Side-chain edits in a nanobody designed against a GIY-YIG domain protein

The target was a GIY-YIG domain-containing protein from Aetokthonos hydrillicola.

Target sequence: MYNNLSFSYVPFQTPSGNRYTYIAYLITPFTGFSHAAGNYMFAYKLPYGQWQVLYVGQTNDFAARFSNHHKLNSAIKKGATHILVRVNDNEIARKLEEFEMIAWLTPELNELLKYY

Starting nanobody, numbered sequentially like the target: QVQLVESGGGSVQAGGSLRLSCAASGYTSSIYVMGWFRQAPGKEREGVAALATEGGRTYYADSVKGRFTVSLDNAKNTVYLQMNSLKPEDTALYYCAALAYDDDSDDDDDKKMYWGQGTQVTVSA

Computed backbone of the complex, before any changes:
């Protein structure tokens, strides 16, 4: 099942100079993920190889997280076609990456509060 | 709900130092990352420095490594940015930000990113 998935590499270079390469998988009824830990995004493809990112997260278990993720359903309704993933076992590194990517990409489905 | 208040901005000559402070108040136990971003006129907002509140691991932009130090006083829920050897290109509006788990969410994937109002840093040649 997993060995038949098509994928593509999606490079991100943040304004601070960090580089992260994600793997984009098409969302289908048969798409499944391993129990690996990492960072992820829900997105759809734009012209000229660009991407619209709708949600940014991290998890210690992709398979468990995507089986019951409320933001995934919201993202699909907003036009998401792919899940982008980057494996990383280091929990603290995942949280710092998540922080930078949310701040940079301002995804519609991550709640961003400028003032209280 | 979390409120962030920055302080310590101002004007300084090149080669000088400033220390920025960002005090967090409200439901601060849910914060797991705090850090600093900056935006100069006509430029994209960029990450400057950040730390995880657990474990103390830090991150720095390449342009500030060796000159800036981020630190956290857990007792005061305050993150600091010590800026040394300042350059005119460090001139920007500096924002504190915090990433927190949502304390009202039915979904444990809900996270909130809070921003301060910003504090201006101006470095003269």
């Amino acid at each position: 099942m997993y060995n038949n998935l098509s994928f593509s590499y999606v490079p991100f270079q943040t304004p601070s100079g960090n580089r992260y390469t994600y793997i984009a998988y098409l969302i289908t009824p048969f798409t499944g993920f391993s129990h690996a830990a990492g960072n992820y995004m829900f997105a759809y493809k734009l012209p000229y190889g660009q991407w619209q990112v709708l949600y940014v997260g991290q998890t210690n278990d992709f398979a468990a997280r995507f089986s019951n993720h409320h933001k995934l359903n919201s993202a699909i309704k907003k036009g998401a076609t792919h899940i982008l993933v980057r494996v990383n076992d280091n929990e603290i590194a995942r949280k710092l990456e998540e922080f930078e990517m949310i701040a940079w990409l301002t995804p519609e489905l991550n709640e961003l509060l400028k003032y209280y | 709900q979390v409120q962030l208040v920055e302080s310590g901005g101002g004007s300084v000559q090149a080669g000088g130092s400033l220390r920025l402070s960002c005090a967090a108040s409200g439901y601060t136990s849910s914060i797991y990352v705090m850090g600093w971003f900056r935006q100069a006129p006509g430029k994209e907002r960029e990450g400057v420095a950040a730390l995880a509140t657990e474990g103390g691991r830090t991150y720095y932009a390449d342009s500030v490594k060796g000159r800036f130090t981020v630190s956290l006083d857990n007792a005061k829920n305050t993150v600091y940015l010590q800026m040394n050897s300042l350059k005119p290109e460090d001139t920007a509006l500096y924002y504190c930000a915090a990433l927190a788990y949502d304390d009202d969410s039915d979904d444990d994937d809900d996270k909130k990113m809070y921003w301060g109002q910003g504090t201006q840093v101006t470095v003269s040649a």

All structures and binding changes came from a computational model's assessment of each variant's interface, and none was measured.

Step 1 combined R57L in the binder's CDR2 with L99M in its CDR3. R57 had rested against target I92 and L96, and L99 against target E98, F99 and I102, all on one helix. The pair was computed to be favorable and became the parent, the design on which further edits were made. L57 added target A93 to its contacts, M99 let go of target E98, and binder Y59 gained a hydrogen bond to target E100. Leucine plausibly suited the nonpolar patch better than charged arginine, although neither edit was tested alone.

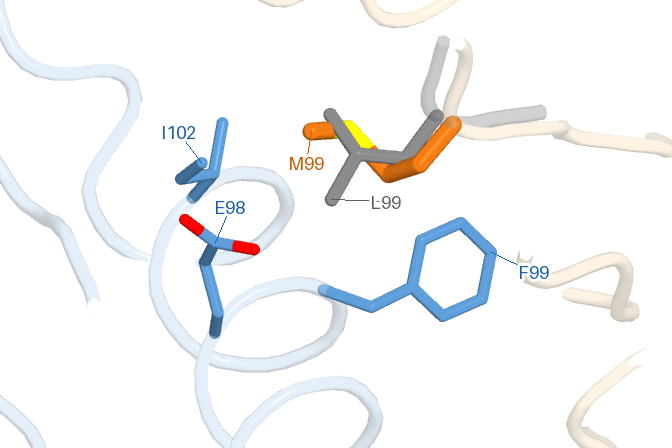
L99M beside target E98, F99 and I102, with the old side chain in gray, the new one in orange and target residues in blue. Here and below, any dashes link polar atoms that lie close in one sampled model; the text counts only contacts that most of the models share.

Step 2 introduced G35T in CDR1, where glycine had grazed target F99, and Y101E in CDR3, where tyrosine had hydrogen-bonded to target K95. The edits were expected to hurt binding severely and were dropped. The binder could not be placed with confidence, so crowding by threonine and loss of the tyrosine contact were only possible explanations.

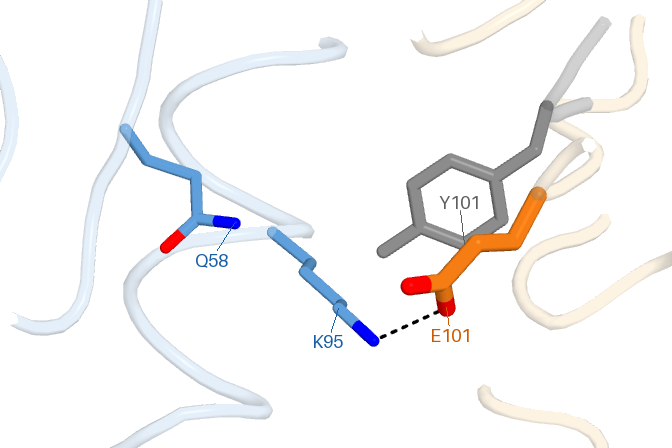
Y101E near target Q58 and K95.

In step 3, E54R altered a CDR2 residue at the fringe of target I92, and K111N replaced a CDR3 lysine that formed a salt bridge with target E98. This was computed to be strongly unfavorable, and the parent stood. R54 remained peripheral, N111 hydrogen-bonded to target E98, and binder D107 lost its hold on target H70. The cost could have come from the charge reversal, the lost salt bridge or their combination.

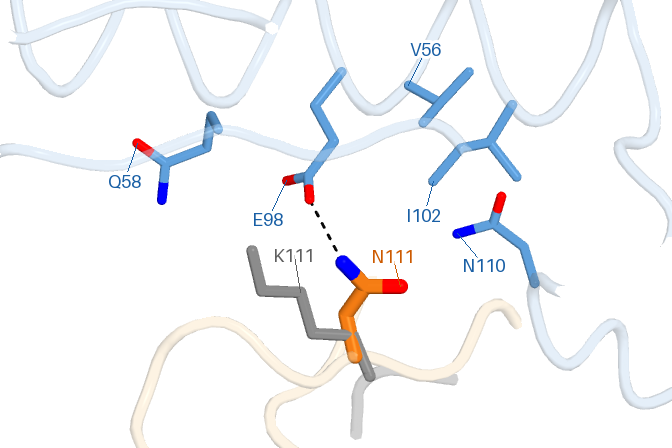
K111N among target V56, Q58, E98, I102 and N110.

Step 4 paired K111W, at the same salt bridge, with Y114I, at a CDR3 tyrosine lying against target L113. The variant was expected to hurt binding greatly and was discarded. No reliable complex emerged. Tryptophan may have been too bulky for a polar site, but its effect could not be separated from the loss of the ring at 114.

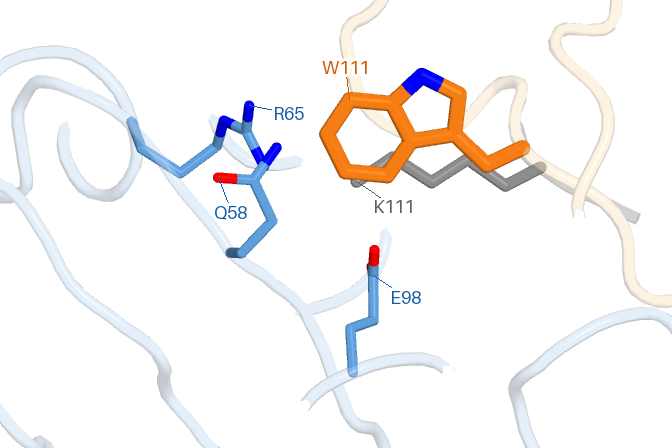
K111W with target Q58, R65 and E98.

Step 5 gave side chains to two glycines through G35T and, in CDR2, G55R. They had lightly touched target F99 and I92, respectively. The result was computed to be highly unfavorable and was not kept. As in step 2, the binding arrangement was uncertain, which cast suspicion on the shared G35T without isolating it.

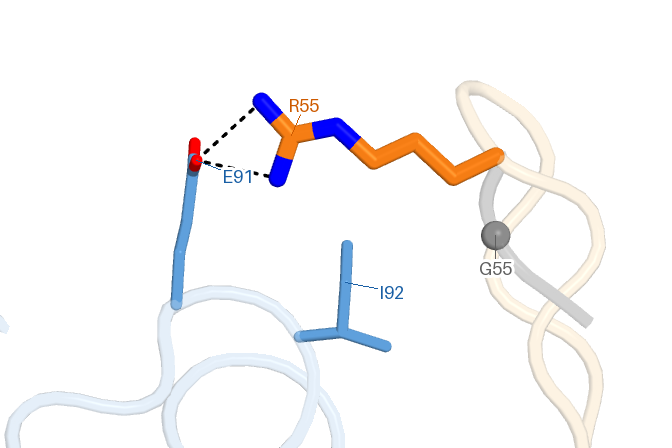
G55R next to target E91 and I92.

Step 6 made the reversion M99L along with K112V in CDR3. M99 had contacted target F99 and I102, while K112 lay along target E111 and L113. Predicted binding was essentially unchanged, so the parent was retained. L99 regained target E98, and V112 touched only target L113. Unless the edits offset each other, both positions had some tolerance, making R57L the likelier contributor in step 1.

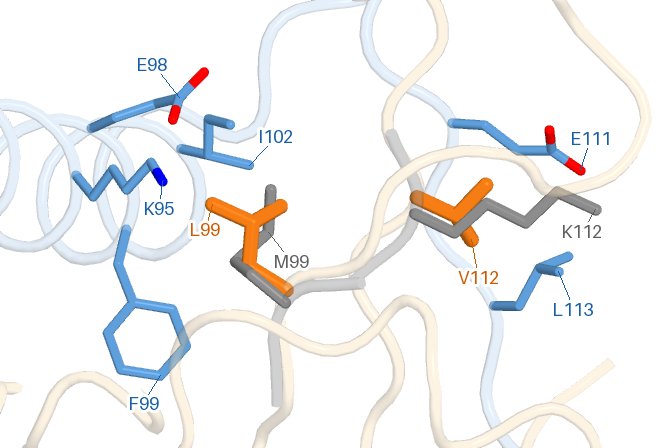
M99L and K112V with target E98, F99, I102, E111 and L113.

Step 7 joined G55S, near target I92, to M113H in CDR3. M113 had nestled among target F99, I102, A103 and L112, while its backbone paired with those of target E111 and L113. The combination was expected to hurt and was set aside. S55 met target I92 more closely. H113 kept the backbone pairing and hydrogen-bonded to the backbone of target F99, but lost target A103, and several contacts shifted elsewhere. A polar ring probably matched this hydrophobic pocket less well than methionine.

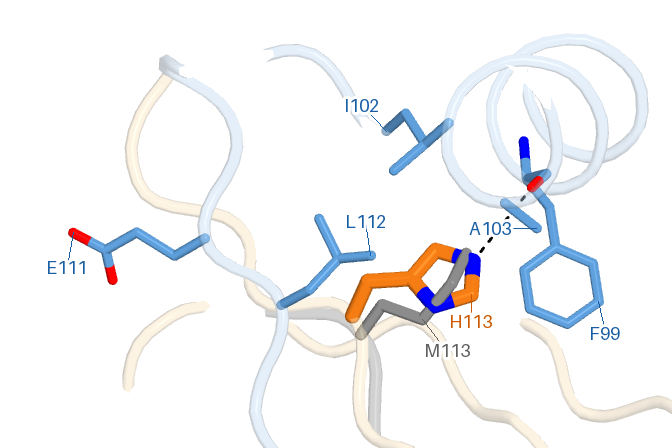
M113H among target F99, I102, A103, E111 and L112.

Two tyrosines changed in step 8, through Y32L in CDR1 and Y101F. Y32 had leaned on target K95 and hydrogen-bonded to target E98, and Y101 had bonded to target K95. These edits were computed to be unfavorable, leaving the parent in place. L32 scarcely reached target K95, and F101 had no consistent partner. Both edits removed a hydroxyl, suggesting that at least one of the bonds to the helix's charged residues mattered.

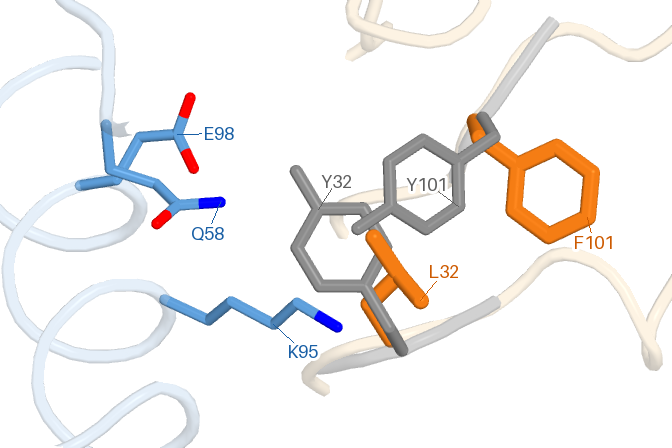
Y32L and Y101F near target Q58, K95 and E98.

Step 9 tested L57A, at the leucine covering target I92, A93 and L96, with A98P, at a CDR3 alanine just touching target F99. Together they were expected to hurt substantially, and neither was kept. A57 only brushed target I92, P98 made no stable contact, and binder F37, Y59 and W115 lost contact with target F99, N18 and A103, respectively. Alanine probably left the nonpolar patch uncovered, and proline may have distorted the base of CDR3.

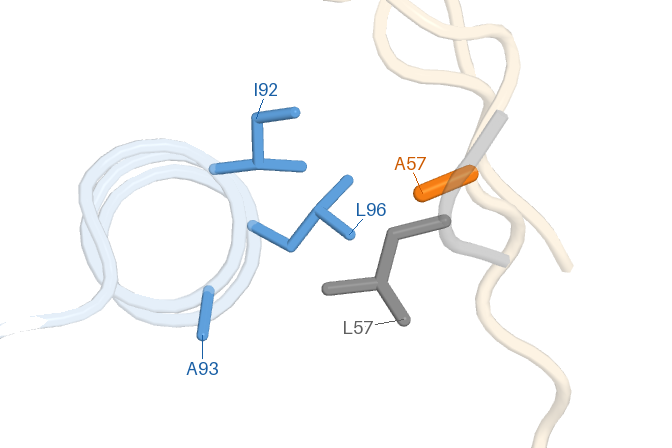
L57A facing target I92, A93 and L96.

Step 10 changed the same leucine by L57E, and the methionine in the pocket around target I102 by M113T. The pair was computed to be very unfavorable and was rejected. E57 still reached target I92 and L96, placing a charge against nonpolar side chains. T113 preserved the backbone pairing but lost target F99, I102 and A103, apparently being too short to fill the pocket. Either change could have accounted for the decline.

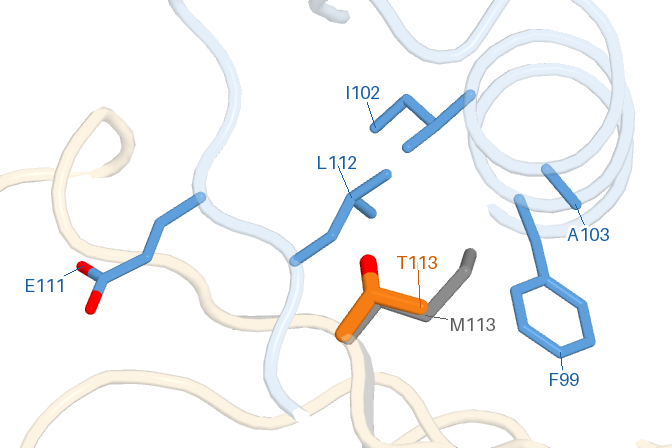
M113T with target F99, I102, A103, E111 and L112.

In step 11, M99L and M113F replaced two methionines that both touched target F99 and I102, with M113 also reaching target A103 and L112. The edits were expected to help, and this variant became the parent. F113 maintained the pocket contacts and backbone pairing, L99 picked up target E98, and binder Y59 lost its bond to target E100. Because M99L had been part of a neutral pair in step 6, phenylalanine was the likelier source of the gain. Its partners were those of methionine, so any advantage presumably lay in a snugger fit of the rigid ring.

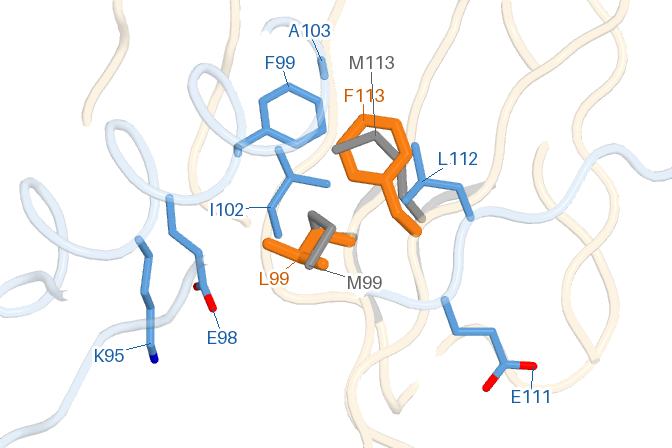
M113F and M99L with target E98, F99, I102, A103 and L112.

Step 12 combined E54G, at the edge of target I92, with K111N. In this parent, K111 formed its salt bridge with target E98 but also sat near the like charge of target R65. The combination was computed to be favorable and was carried forward. G54 had no steady partner, while N111 hydrogen-bonded to target E98, N110 and the backbone of V56. Binder framework residue R45 gained bonds to target T106 and the backbone of A103 and W104, although binder F37 lost target F99 and binder Y59 lost target N18. A neutral amide may have relieved repulsion while satisfying nearby polar groups. Since step 3 also contained K111N, its poor result pointed toward arginine at 54, though the parents differed too.

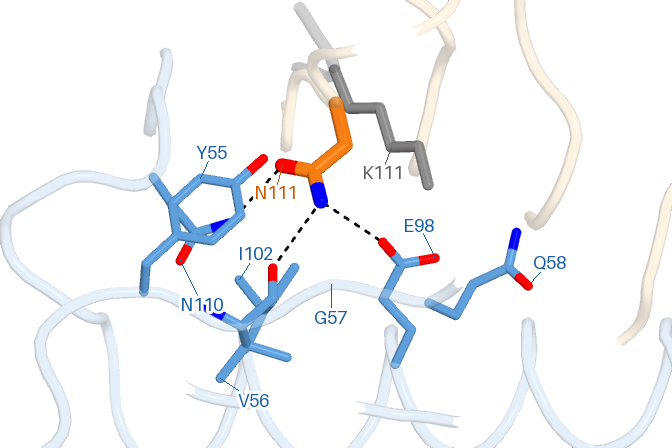
K111N surrounded by target Y55, V56, G57, E98 and N110.

Step 13 made A52S, at a CDR2 alanine skimming target I92 and L96, and K112E, at the lysine beside target E111 and L113. The edits were expected neither to help nor to hurt appreciably and were not adopted. S52 settled against target I92, and E112 kept target L113 while approaching the like charge of target E111. Binder G47 gained a backbone hydrogen bond to target S16. Small gains may have balanced the repulsion, and position 112 again appeared tolerant.

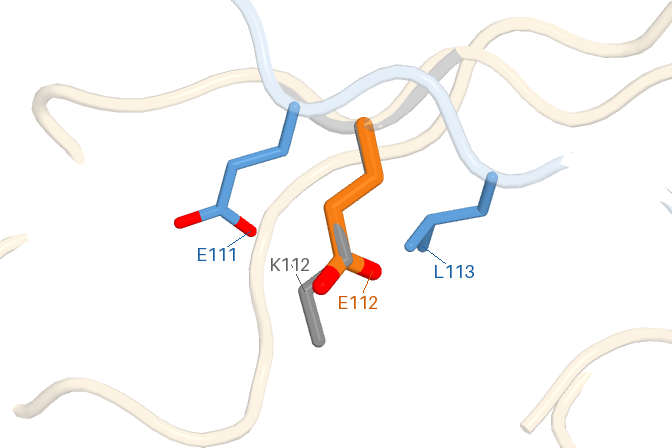
K112E beside target E111 and L113.

Step 14 repeated K112E, this time with Y59V in CDR2. Y59 had hydrogen-bonded to target S16 and E100 and lain against target L96. This variant was computed to be unfavorable, and the parent remained. V59 reached only target L96, which binder L57 also regained, and E112 held target L113. Given the neutral result of step 13, losing tyrosine's bridge between the target's loop and helix was the more probable cause.

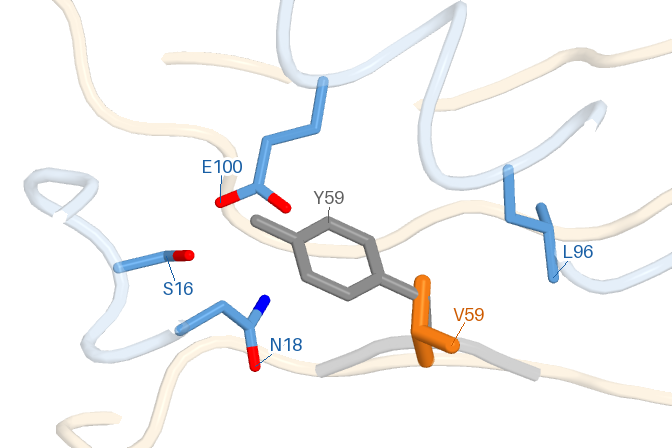
Y59V with target S16, N18, L96 and E100.

Step 15 brought together G35R, at the glycine bordering target F99, and D110E, at a CDR3 aspartate touching target K71. They were expected to hurt badly and were abandoned. There was no dependable pose to interpret. Still, every variant with a side chain at 35 had behaved this way, consistent with a lack of room there.

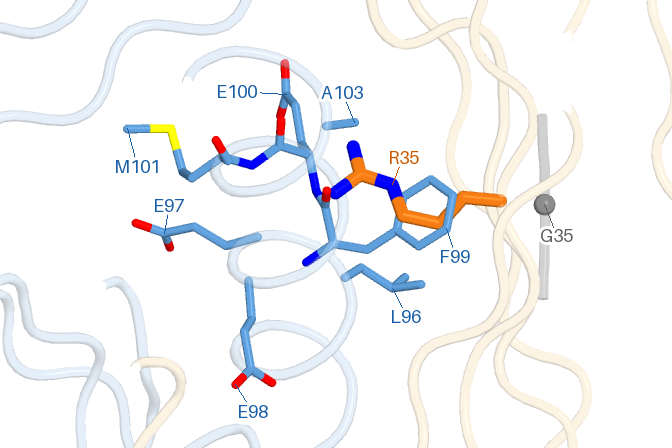
G35R, with the variant laid onto the parent's pose, near target L96, F99, E100 and A103.

Step 16 coupled Y32L, at the tyrosine engaging target K95 and E98, with F113Y, at the ring enclosed by target F99, I102, A103 and L112. The change was computed to be markedly unfavorable and was not retained. The complex could not be modelled confidently. A hydroxyl in the nonpolar pocket may have been costly, but Y32L had also been part of an unfavorable pair in step 8.

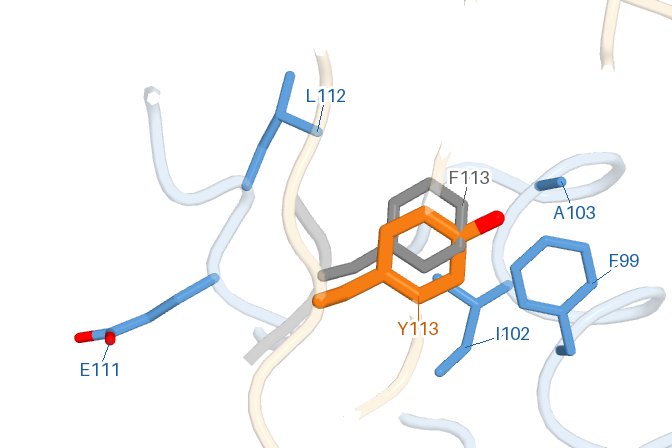
F113Y among target F99, I102, A103, E111 and L112.

In step 17, F113W enlarged the same ring, and V33T changed a CDR1 valine seated against target K95, L96 and F99. These edits were expected to hurt considerably, so the parent was kept. The binder's placement was again unresolved. Tryptophan might have overfilled the pocket, or threonine might have buried a polar group against the helix.

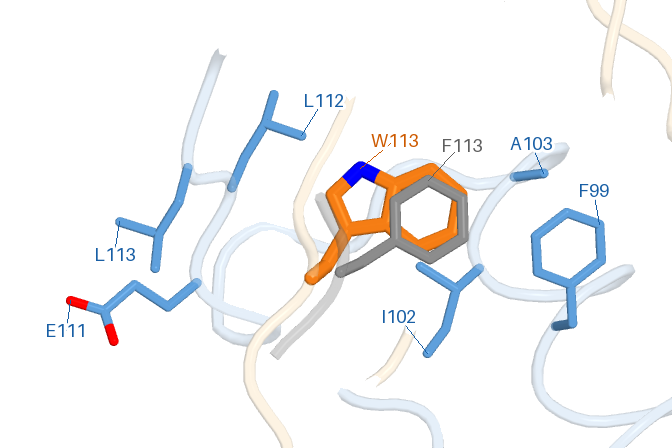
F113W with target F99, I102, A103, L112 and L113.

Step 18 combined D110W, at the aspartate against target K71, with F113L, at the phenylalanine occupying the pocket. The pair was computed to be strongly unfavorable and was dropped. W110 still touched target K71. The new leucine kept target F99, I102 and A103 but lost target L112 and the backbone pairing with target E111 and L113. Binder R45 also lost its hydrogen bonds, while binder F37 and W115 gained nonpolar contacts. Leucine may have anchored the CDR3 strand less well, although the bulky tryptophan could also have shifted it.

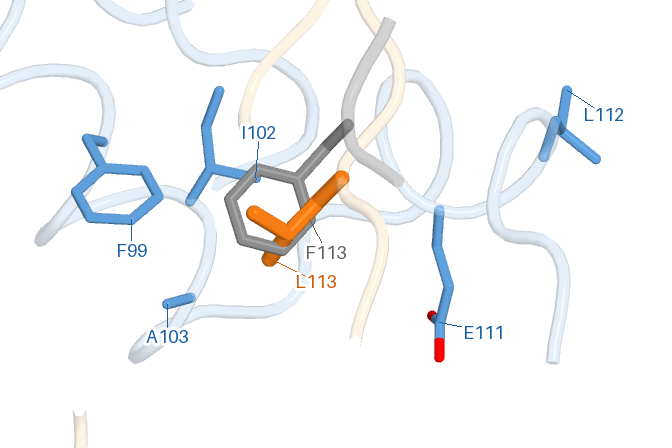
F113L with target F99, I102, A103, E111 and L112.

The best design was the parent established in step 12, whose predicted binding was far better than that of the starting nanobody. It carried E54G, R57L, K111N and M113F, with position 99 restored to leucine.

Final sequence: QVQLVESGGGSVQAGGSLRLSCAASGYTSSIYVMGWFRQAPGKEREGVAALATGGGLTYYADSVKGRFTVSLDNAKNTVYLQMNSLKPEDTALYYCAALAYDDDSDDDDDNKFYWGQGTQVTVSA

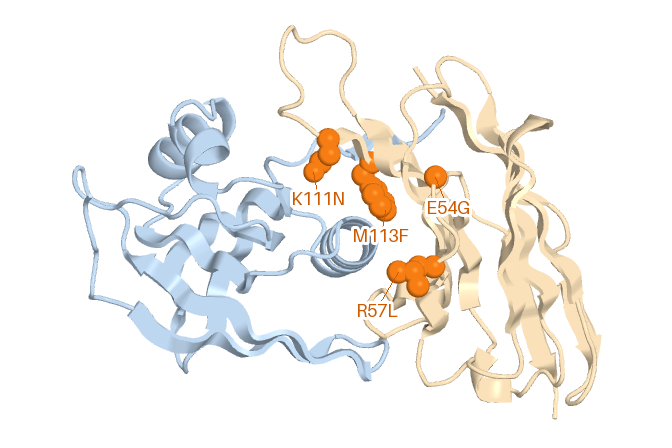
The whole final complex, with the target in pale blue, the binder in pale orange and side chains that differ from the start as orange spheres.

Overall, the predictions favored a binder that covered the nonpolar face of the target helix from I92 to A103 and paired its CDR3 backbone with target E111 and L113. Because edits came in pairs, preferences at single positions remained inferences. The pocket at binder position 113 appeared best served by phenylalanine, with methionine workable. Leucine at 57 and valine at 33 supplied further nonpolar cover, as did leucine or methionine at 99. Around this core, the predictions favored neutral hydrogen-bonding side chains: tyrosines at 32 and 101 for target E98 and K95, tyrosine at 59 for target S16 and E100, and asparagine at 111 for target V56, E98 and N110, accompanied by glycine at 54. Binder position 112 seemed permissive. The predictions argued against replacing binder G35, shortening or charging residue 57, removing the tyrosine hydroxyls, or placing smaller, more polar or bulkier side chains at 113. Arginine at 54, proline at 98 and tryptophan at 111 appeared only in variants expected to bind much more weakly.